# Fitting a nanobody to a helix-turn-helix domain

A helical surface that mixes greasy and polar side chains poses a double problem: a binder must bury the hydrocarbon without leaving polar groups stripped of water and unpaired. The target here, an HTH psq-type domain-containing protein from an unclassified Rathayibacter, offers such a surface to a nanobody. All structures and binding outcomes described are computed, not measured.

Target sequence: MRLSDEQKTKLAAEYAAGGNIRQLAMSWGVSREAVRSALKQQHVPVRQVVLTENQLEDAASMKTRGWSLNQLGALYGVDPKTMKARLLARAQGSE

Starting nanobody: DVQLVESGGGLVQPGGSLRLSCAASESIFRNSFMAWYRQGPGEQRELVAVINIVGTAVYADSVKGRFTISRDNAKNMVYLLMSNLRPEDTAVYYCNRIGGGPWGQGTQVTVSS

Backbone model:
């Protein structure tokens, strides 16, 4: 599905209001790449999904207590595979 | 000074409902994932629900489907709607940011016939 210029403007406004790319893709019924392309066309820089050290500590604690990667991914706005990779990288670097 | 104030607890019968409220200071609430914890008699404090800045919520399996966490970012408030309460839900309930910090006094929820 191709977004109109008006739809891209509204999508960019929702992103600026705090929407993440995954949520916008779901709500607009388009791929995440379509969302990224729309933001690029609107000259809106894509925020990097970078978890801070404190966020990784919180997520790691939740994982140890039995919370799922799907739940953590939903909270932090990342895929479960990305969440797993970030937690593994933290564990290897926290010697 | 008090940074977290929990309220809305009480004594209810099994199957009952309660709505907990939490007034949080701006410094705790701003840009934070907020959470409800509970601590039963002789137990460690456990995390039962978390809500991120935009309202996405996740729940512990023991409360999923019965509890609903929500937040009001304009008022720095967090809520926990508890339905179909069971005796095992008896605990002192605390709110905080995810990761914890200074704790409020909590609010006692007692589920008993």
């Amino acid at each position: 599905m191709r977004l109109s210029d008006e739809q891209k403007t509204k999508l960019a406004a929702e992103y600026a209001a705090g929407g993440n790319i995954r949520q916008l893709a779901m709500s607009w019924g388009v791929s995440r790449e379509a969302v990224r392309s729309a933001l690029k066309q609107q000259h809106v820089p894509v925020r990097q999904v970078v978890l801070t050290e404190n966020q990784l500590e919180d997520a790691a604690s939740m994982k140890t207590r039995g919370w799922s990667l799907n739940q953590l991914g939903a909270l932090y706005g990342v895929d479960p595979k990305t969440m797993k990779a970030r937690l593994l990288a933290r564990a290897q670097g926290s010697e | 000074d008090v940074q977290l104030v929990e309220s809305g607890g009480g004594l209810v019968q099994p199957g009952g409902s309660l709505r907990l409220s939490c007034a949080a200071s701006e410094s705790i609430f701003r840009n934070s994932f907020m959470a409800w914890y509970r601590q039963g008699p002789g137990e460690q404090r456990e995390l039962v629900a978390v809500i991120n800045i935009v309202g996405t919520a996740v729940y512990a399996d023991s409360v999923k489907g019965r509890f609903t966490i929500s937040r009001d970012n304009a008022k720095n408030m967090v809520y926990l709607l508890m339905s179909n309460l069971r005796p095992e839900d008896t605990a002192v309930y605390y709110c905080n940011r995810i990761g914890g910090g200074p704790w409020g006094q909590g609010t006692q929820v007692t589920v008993s016939s």

Numbering is sequential along each chain, without an antibody scheme, and all mutations are in the binder.

Initially, the binder's Phe33 and Val50 rest against target Leu75, while Leu47, Val58 and Ala60 gather around target Trp67. Binder Ile98 meets target Asp58 and Met62. Each candidate is built from, and compared with, the working design, the best so far.

## 1. F33H

If F33H is applied, predicted binding falls sharply. Phe33, in CDR1, lies against target Leu75 and Tyr76, whereas the histidine variant has no reliable docked position. A smaller, more polar ring probably covers this hydrophobic patch poorly.

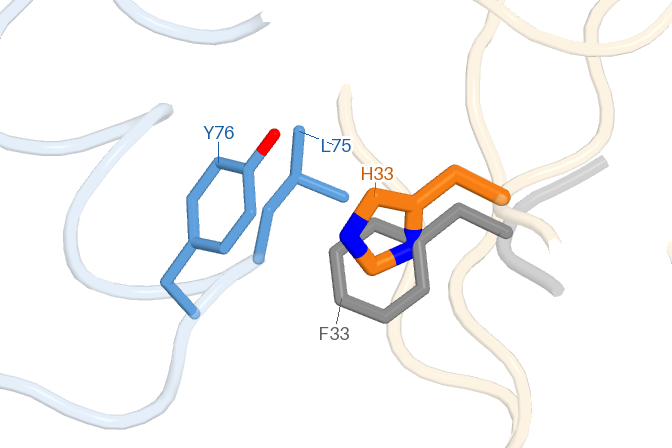
F33H beside target Leu75 and Tyr76, with the old side chain gray, the new one orange and target residues blue. Dashes in these pictures mark polar contacts in a single prediction; the description keeps to bonds found in a majority of the models.

## 2. V58S + Y59R

Assessed computationally, V58S + Y59R underperforms the working design. In CDR2, Ser58 retains valine's contacts with target Trp67 and Leu75 and now hydrogen-bonds to Gln71. Arg59 preserves tyrosine's backbone bond to that glutamine. Reduced hydrophobic burial at 58 may outweigh the new bond, although neither mutation is isolated.

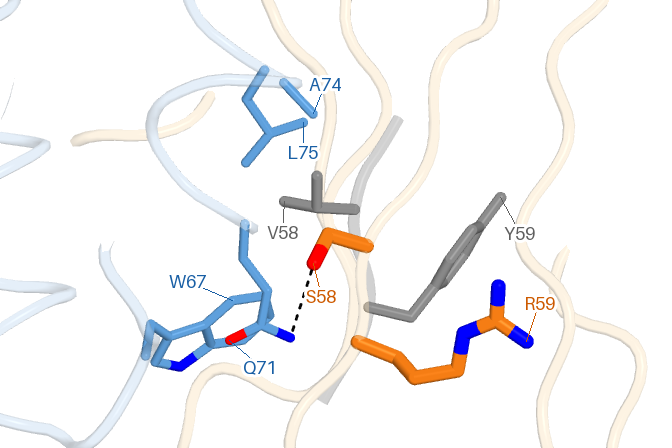
V58S + Y59R near target Trp67, Gln71 and Leu75.

## 3. F33W + G99S

The F33W + G99S variant is expected to bind far worse. Its placement becomes uncertain, leaving no new contacts to interpret. Tryptophan may be too bulky for phenylalanine's place against target Leu75 and Tyr76, but serine also replaces a flexible CDR3 glycine that grazes target Asp58.

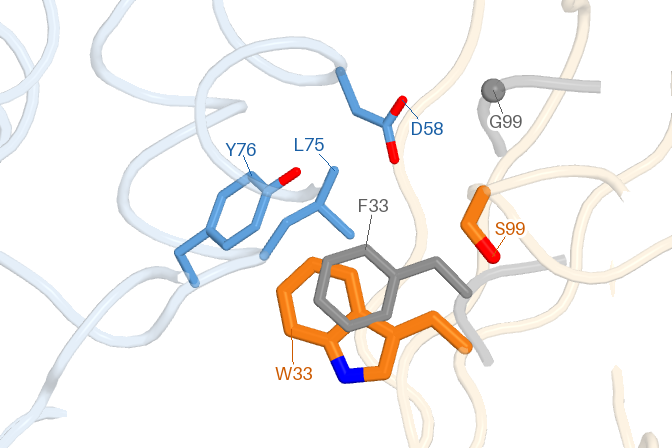
F33W + G99S near target Asp58, Leu75 and Tyr76.

## 4. F33W + T56I

In predicted binding, F33W + T56I is far inferior to the working design. CDR2's Thr56 ordinarily touches target Ala74, but this variant yields no dependable complex. Tryptophan is common to this candidate and the previous one, strengthening the suspicion that its larger ring fits badly.

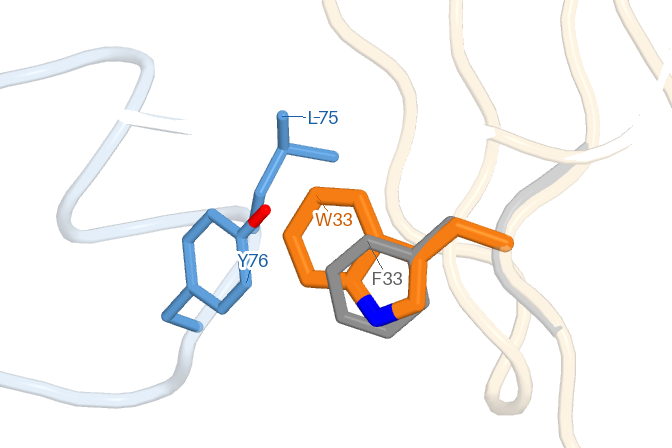
F33W laid onto the working design's pose, beside target Leu75 and Tyr76.

## 5. F33D + Y59L + G99Y

Grafting F33D + Y59L + G99Y onto the working design greatly loosens its modelled grip. No trustworthy arrangement emerges. Burying aspartate where phenylalanine meets target Leu75 and Tyr76 would be costly, though the accompanying mutations may contribute.

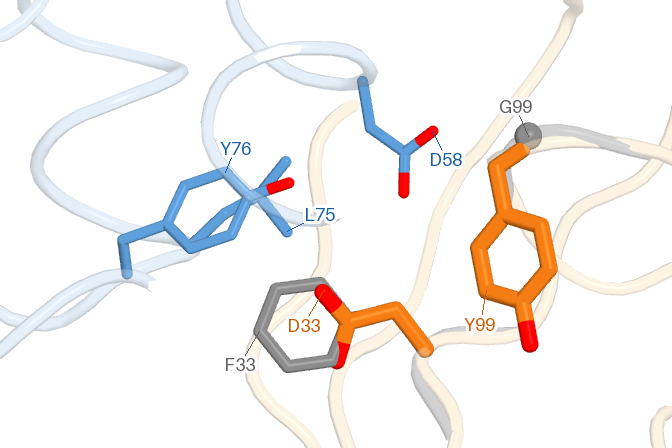
F33D and G99Y superimposed on the working design's pose, near target Asp58, Leu75 and Tyr76.

## 6. T56P + G99Y

With T56P + G99Y, expected binding drops steeply. The binder's position is unresolved even though Phe33 remains. Proline could distort CDR2 near target Ala74, or tyrosine could crowd glycine's spot beside target Asp58; the two effects cannot be separated.

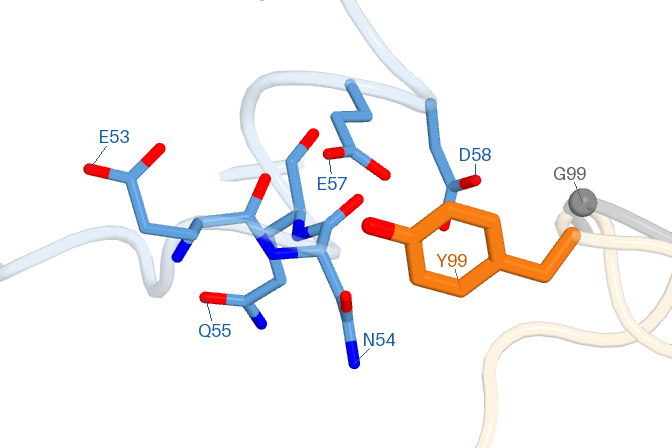
G99Y laid onto the working design's pose, near target Asn54, Glu57 and Asp58.

## 7. V54S + Y59L

In the calculations, V54S + Y59L performs like the working design. CDR2's Val54 only brushes target Gln23, and serine makes no lasting contact. Leu59 keeps the hydrogen bond to target Gln71, which uses the binder's backbone and so need not depend on tyrosine's ring.

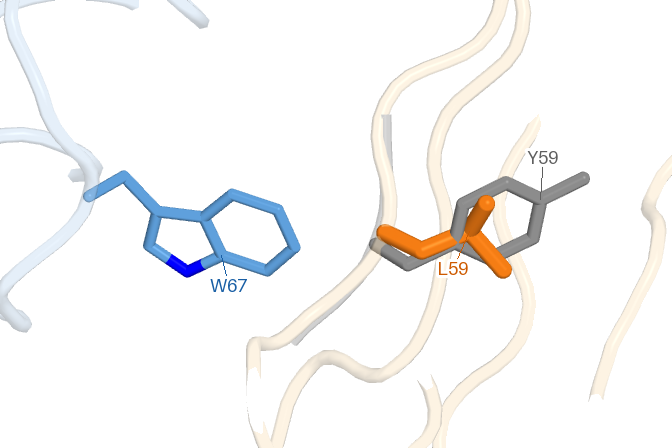
Y59L near target Trp67.

## 8. V54S

The V54S variant is predicted to bind about equally well. Giving up valine's marginal contact with target Gln23 apparently costs little. This also suggests that Y59L is neutral in the preceding pair. The starting sequence remains the working design.

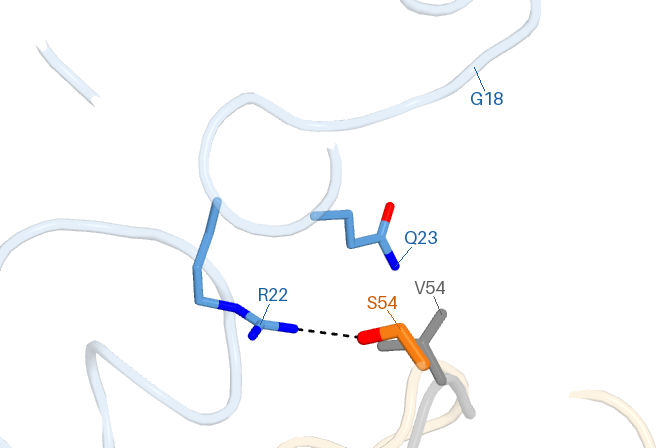
V54S near target Gly18, Arg22 and Gln23.

## 9. Y59H + G99P

In terms of computed binding, Y59H + G99P makes the binder far inferior to the working design. No credible binding geometry is found. Since position 59 accepts leucine, suspicion leans toward proline restricting the CDR3 backbone beside target Asp58, but histidine is not cleared.

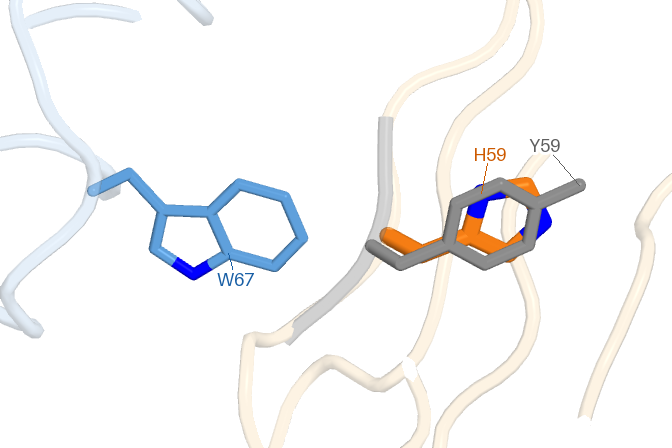
Y59H near target Trp67.

## 10. N52S + V54M + I98L

Introducing N52S + V54M + I98L leaves the predicted grip essentially unchanged. In CDR2, Ser52 loses asparagine's hydrogen bond to the backbone of target Leu75, and Met54 finds no stable partner. Leu98 takes over isoleucine's contacts with target Asp58 and Met62. The lost bond is apparently minor or offset, and the mutations are not retained.

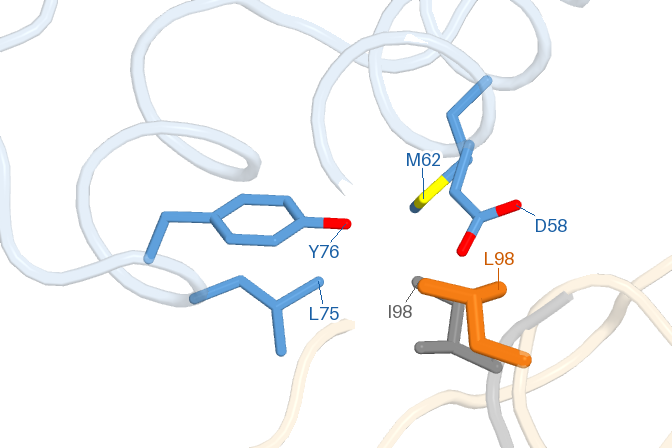
I98L among target Asp58, Met62, Leu75 and Tyr76.

## 11. F33R

If F33R is applied, computed binding declines drastically. Phenylalanine's seat against target Leu75 and Tyr76 gives way to an ill-defined complex. A flexible, charged side chain is likely a poor substitute for a flat, nonpolar ring here.

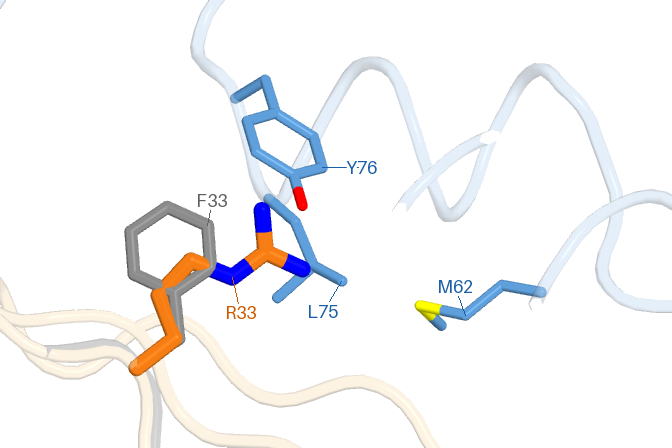
F33R superimposed on the working design's pose, near target Met62, Leu75 and Tyr76.

## 12. F33Y

Assessed in the model, F33Y outperforms the working design. Tyrosine keeps the ring against target Leu75 and Tyr76 and adds a hydrogen bond to Gln23. CDR2 also engages further, with binder Ile53 meeting target Gly18 and Gly19, and binder Val54 reaching target Leu24. The hydroxyl seems to add a polar anchor without sacrificing burial. F33Y is carried forward.

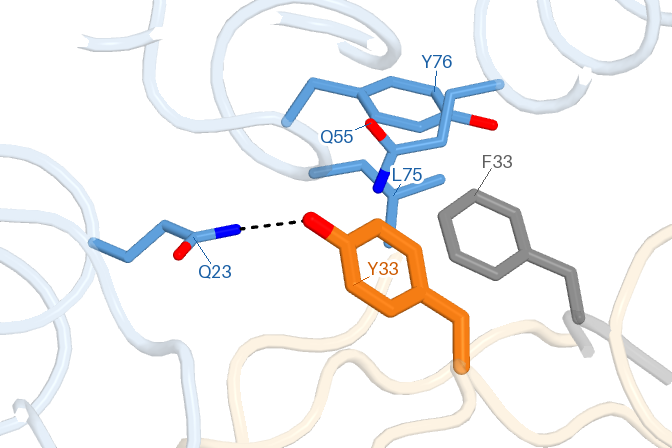
F33Y among target Gln23, Gln55, Leu75 and Tyr76.

## 13. S32T + V54L + T56I

The S32T + V54L + T56I variant is predicted to bind better. At binder position 54, leucine keeps valine's contacts with target Gln23 and Leu24 and exchanges Ser27 for Glu14. At 56, isoleucine keeps target Met26 and exchanges Ala74 for Gln23. Position 32 stays out of steady contact, while binder Ile53 leaves the target's glycines and Val50 gains target Met62.

More hydrocarbon against these helices plausibly helps, though size alone is insufficient, given that Met54 earlier found no partner. All three mutations join the working design.

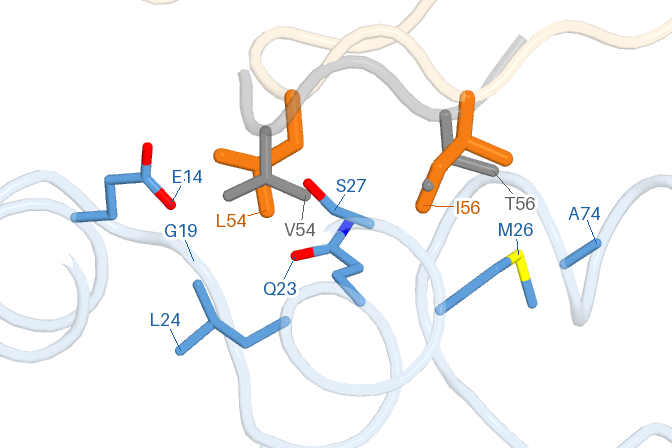
V54L and T56I near target Glu14, Gln23, Leu24 and Met26.

## 14. Y33R + V58T

For target binding, Y33R + V58T is predicted to be far inferior to the working design. The complex can no longer be placed reliably. Arginine removes the ring that links target Gln23, Leu75 and Tyr76, and its earlier showing alone makes it the likelier cause. Threonine's effect beside target Trp67 remains unknown.

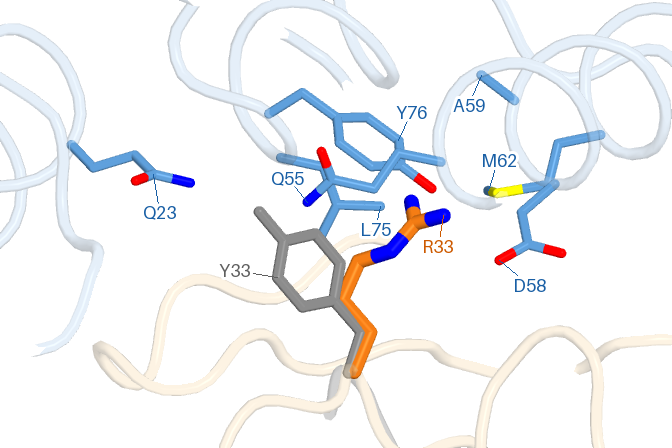
Y33R laid onto the working design's pose, near target Gln23, Leu75 and Tyr76.

## 15. Y59I

Grafting Y59I onto the working design leaves its expected grip about the same. Like leucine, isoleucine preserves the backbone hydrogen bond to target Gln71, again suggesting that the side chain matters little. Tyr59 stays.

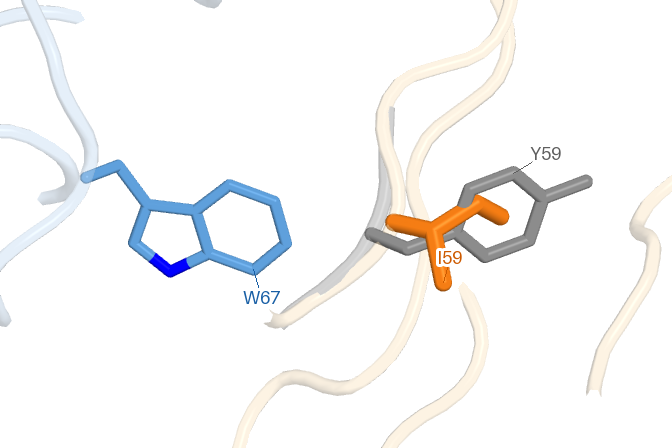
Y59I near target Trp67.

## 16. I53T + G99R

If I53T + G99R is applied, predicted binding rises. Where glycine merely skims target Asp58, Arg99 forms salt bridges with Glu57 and Asp58, hydrogen-bonds to Asn54 and lies against Ser61. Binder Leu47 also gains target Arg65, and binder Ile56 gains target Ser27.

Neither residue at binder position 53 holds a steady contact. Arginine's long, positive side chain meeting an acidic patch is therefore the likelier explanation, although it is not tested alone. Both mutations are kept.

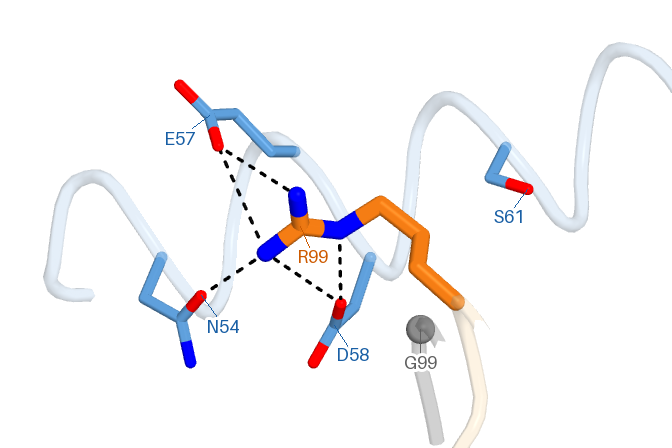
G99R beside target Asn54, Glu57, Asp58 and Ser61.

## 17. I56T

Evaluated computationally, I56T underperforms the working design. Isoleucine lies across target Gln23, Met26 and Ser27, whereas threonine only skims Ala74 and Leu75. Binder Tyr33 also loses its hydrogen bond to Gln23, although Arg99 adds one to the backbone of target Asn54. This lone reversion shows that Ile56 contributes, perhaps partly by steadying Gln23, and isoleucine is retained.

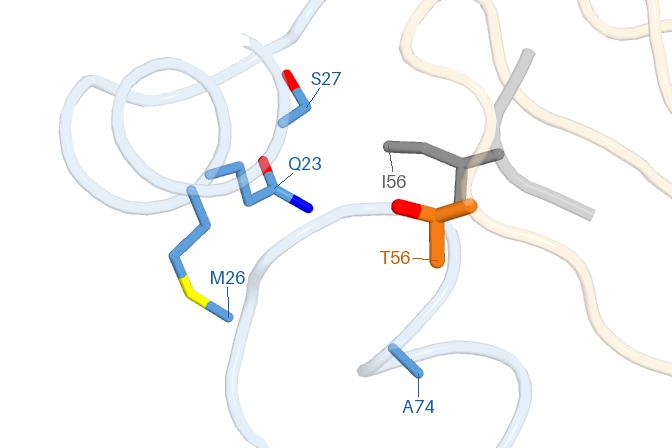
I56T near target Gln23, Met26, Ser27 and Ala74.

## What this target asks of a binder

The best design is candidate 16, carrying S32T + F33Y + I53T + V54L + T56I + G99R. It is predicted to bind far better than the start, with a confidently modelled interface.

Final sequence: DVQLVESGGGLVQPGGSLRLSCAASESIFRNTYMAWYRQGPGEQRELVAVINTLGIAVYADSVKGRFTISRDNAKNMVYLLMSNLRPEDTAVYYCNRIRGGPWGQGTQVTVSS

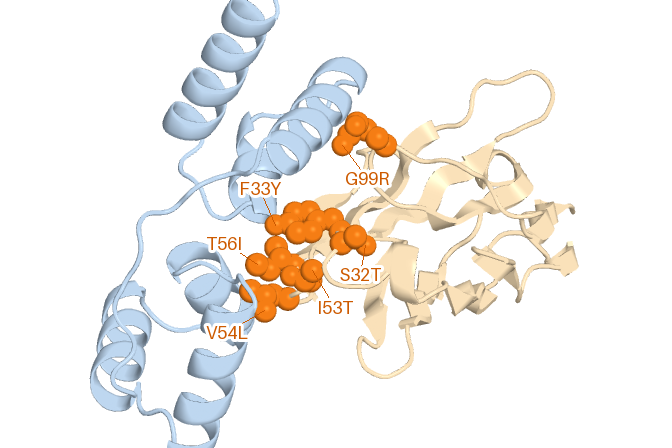
The final complex, with the target pale blue, the binder pale orange and side chains that differ from the start as orange spheres.

The predictions favor a six-membered aromatic ring at binder position 33, preferably tyrosine, which covers target Leu75 and Tyr76 while bonding to Gln23. Binder Leu47, Val50, Val58, Ala60 and Ile98 complete the hydrophobic center around target Met62, Trp67 and Leu75.

At the edges, they favor isoleucine at binder position 56 against target Met26 and, on evidence from combined mutations, leucine at 54 by target Leu24 and arginine at 99 facing target Glu57 and Asp58. Binder position 59 works through its backbone and tolerates leucine or isoleucine.

The clearest choices to avoid in the binder are histidine or arginine at 33 and a return to threonine at 56. Tryptophan or aspartate at 33, proline at 56, small polar residues at 58, and proline or tyrosine at 99 are also suspect, although they appear only in combinations.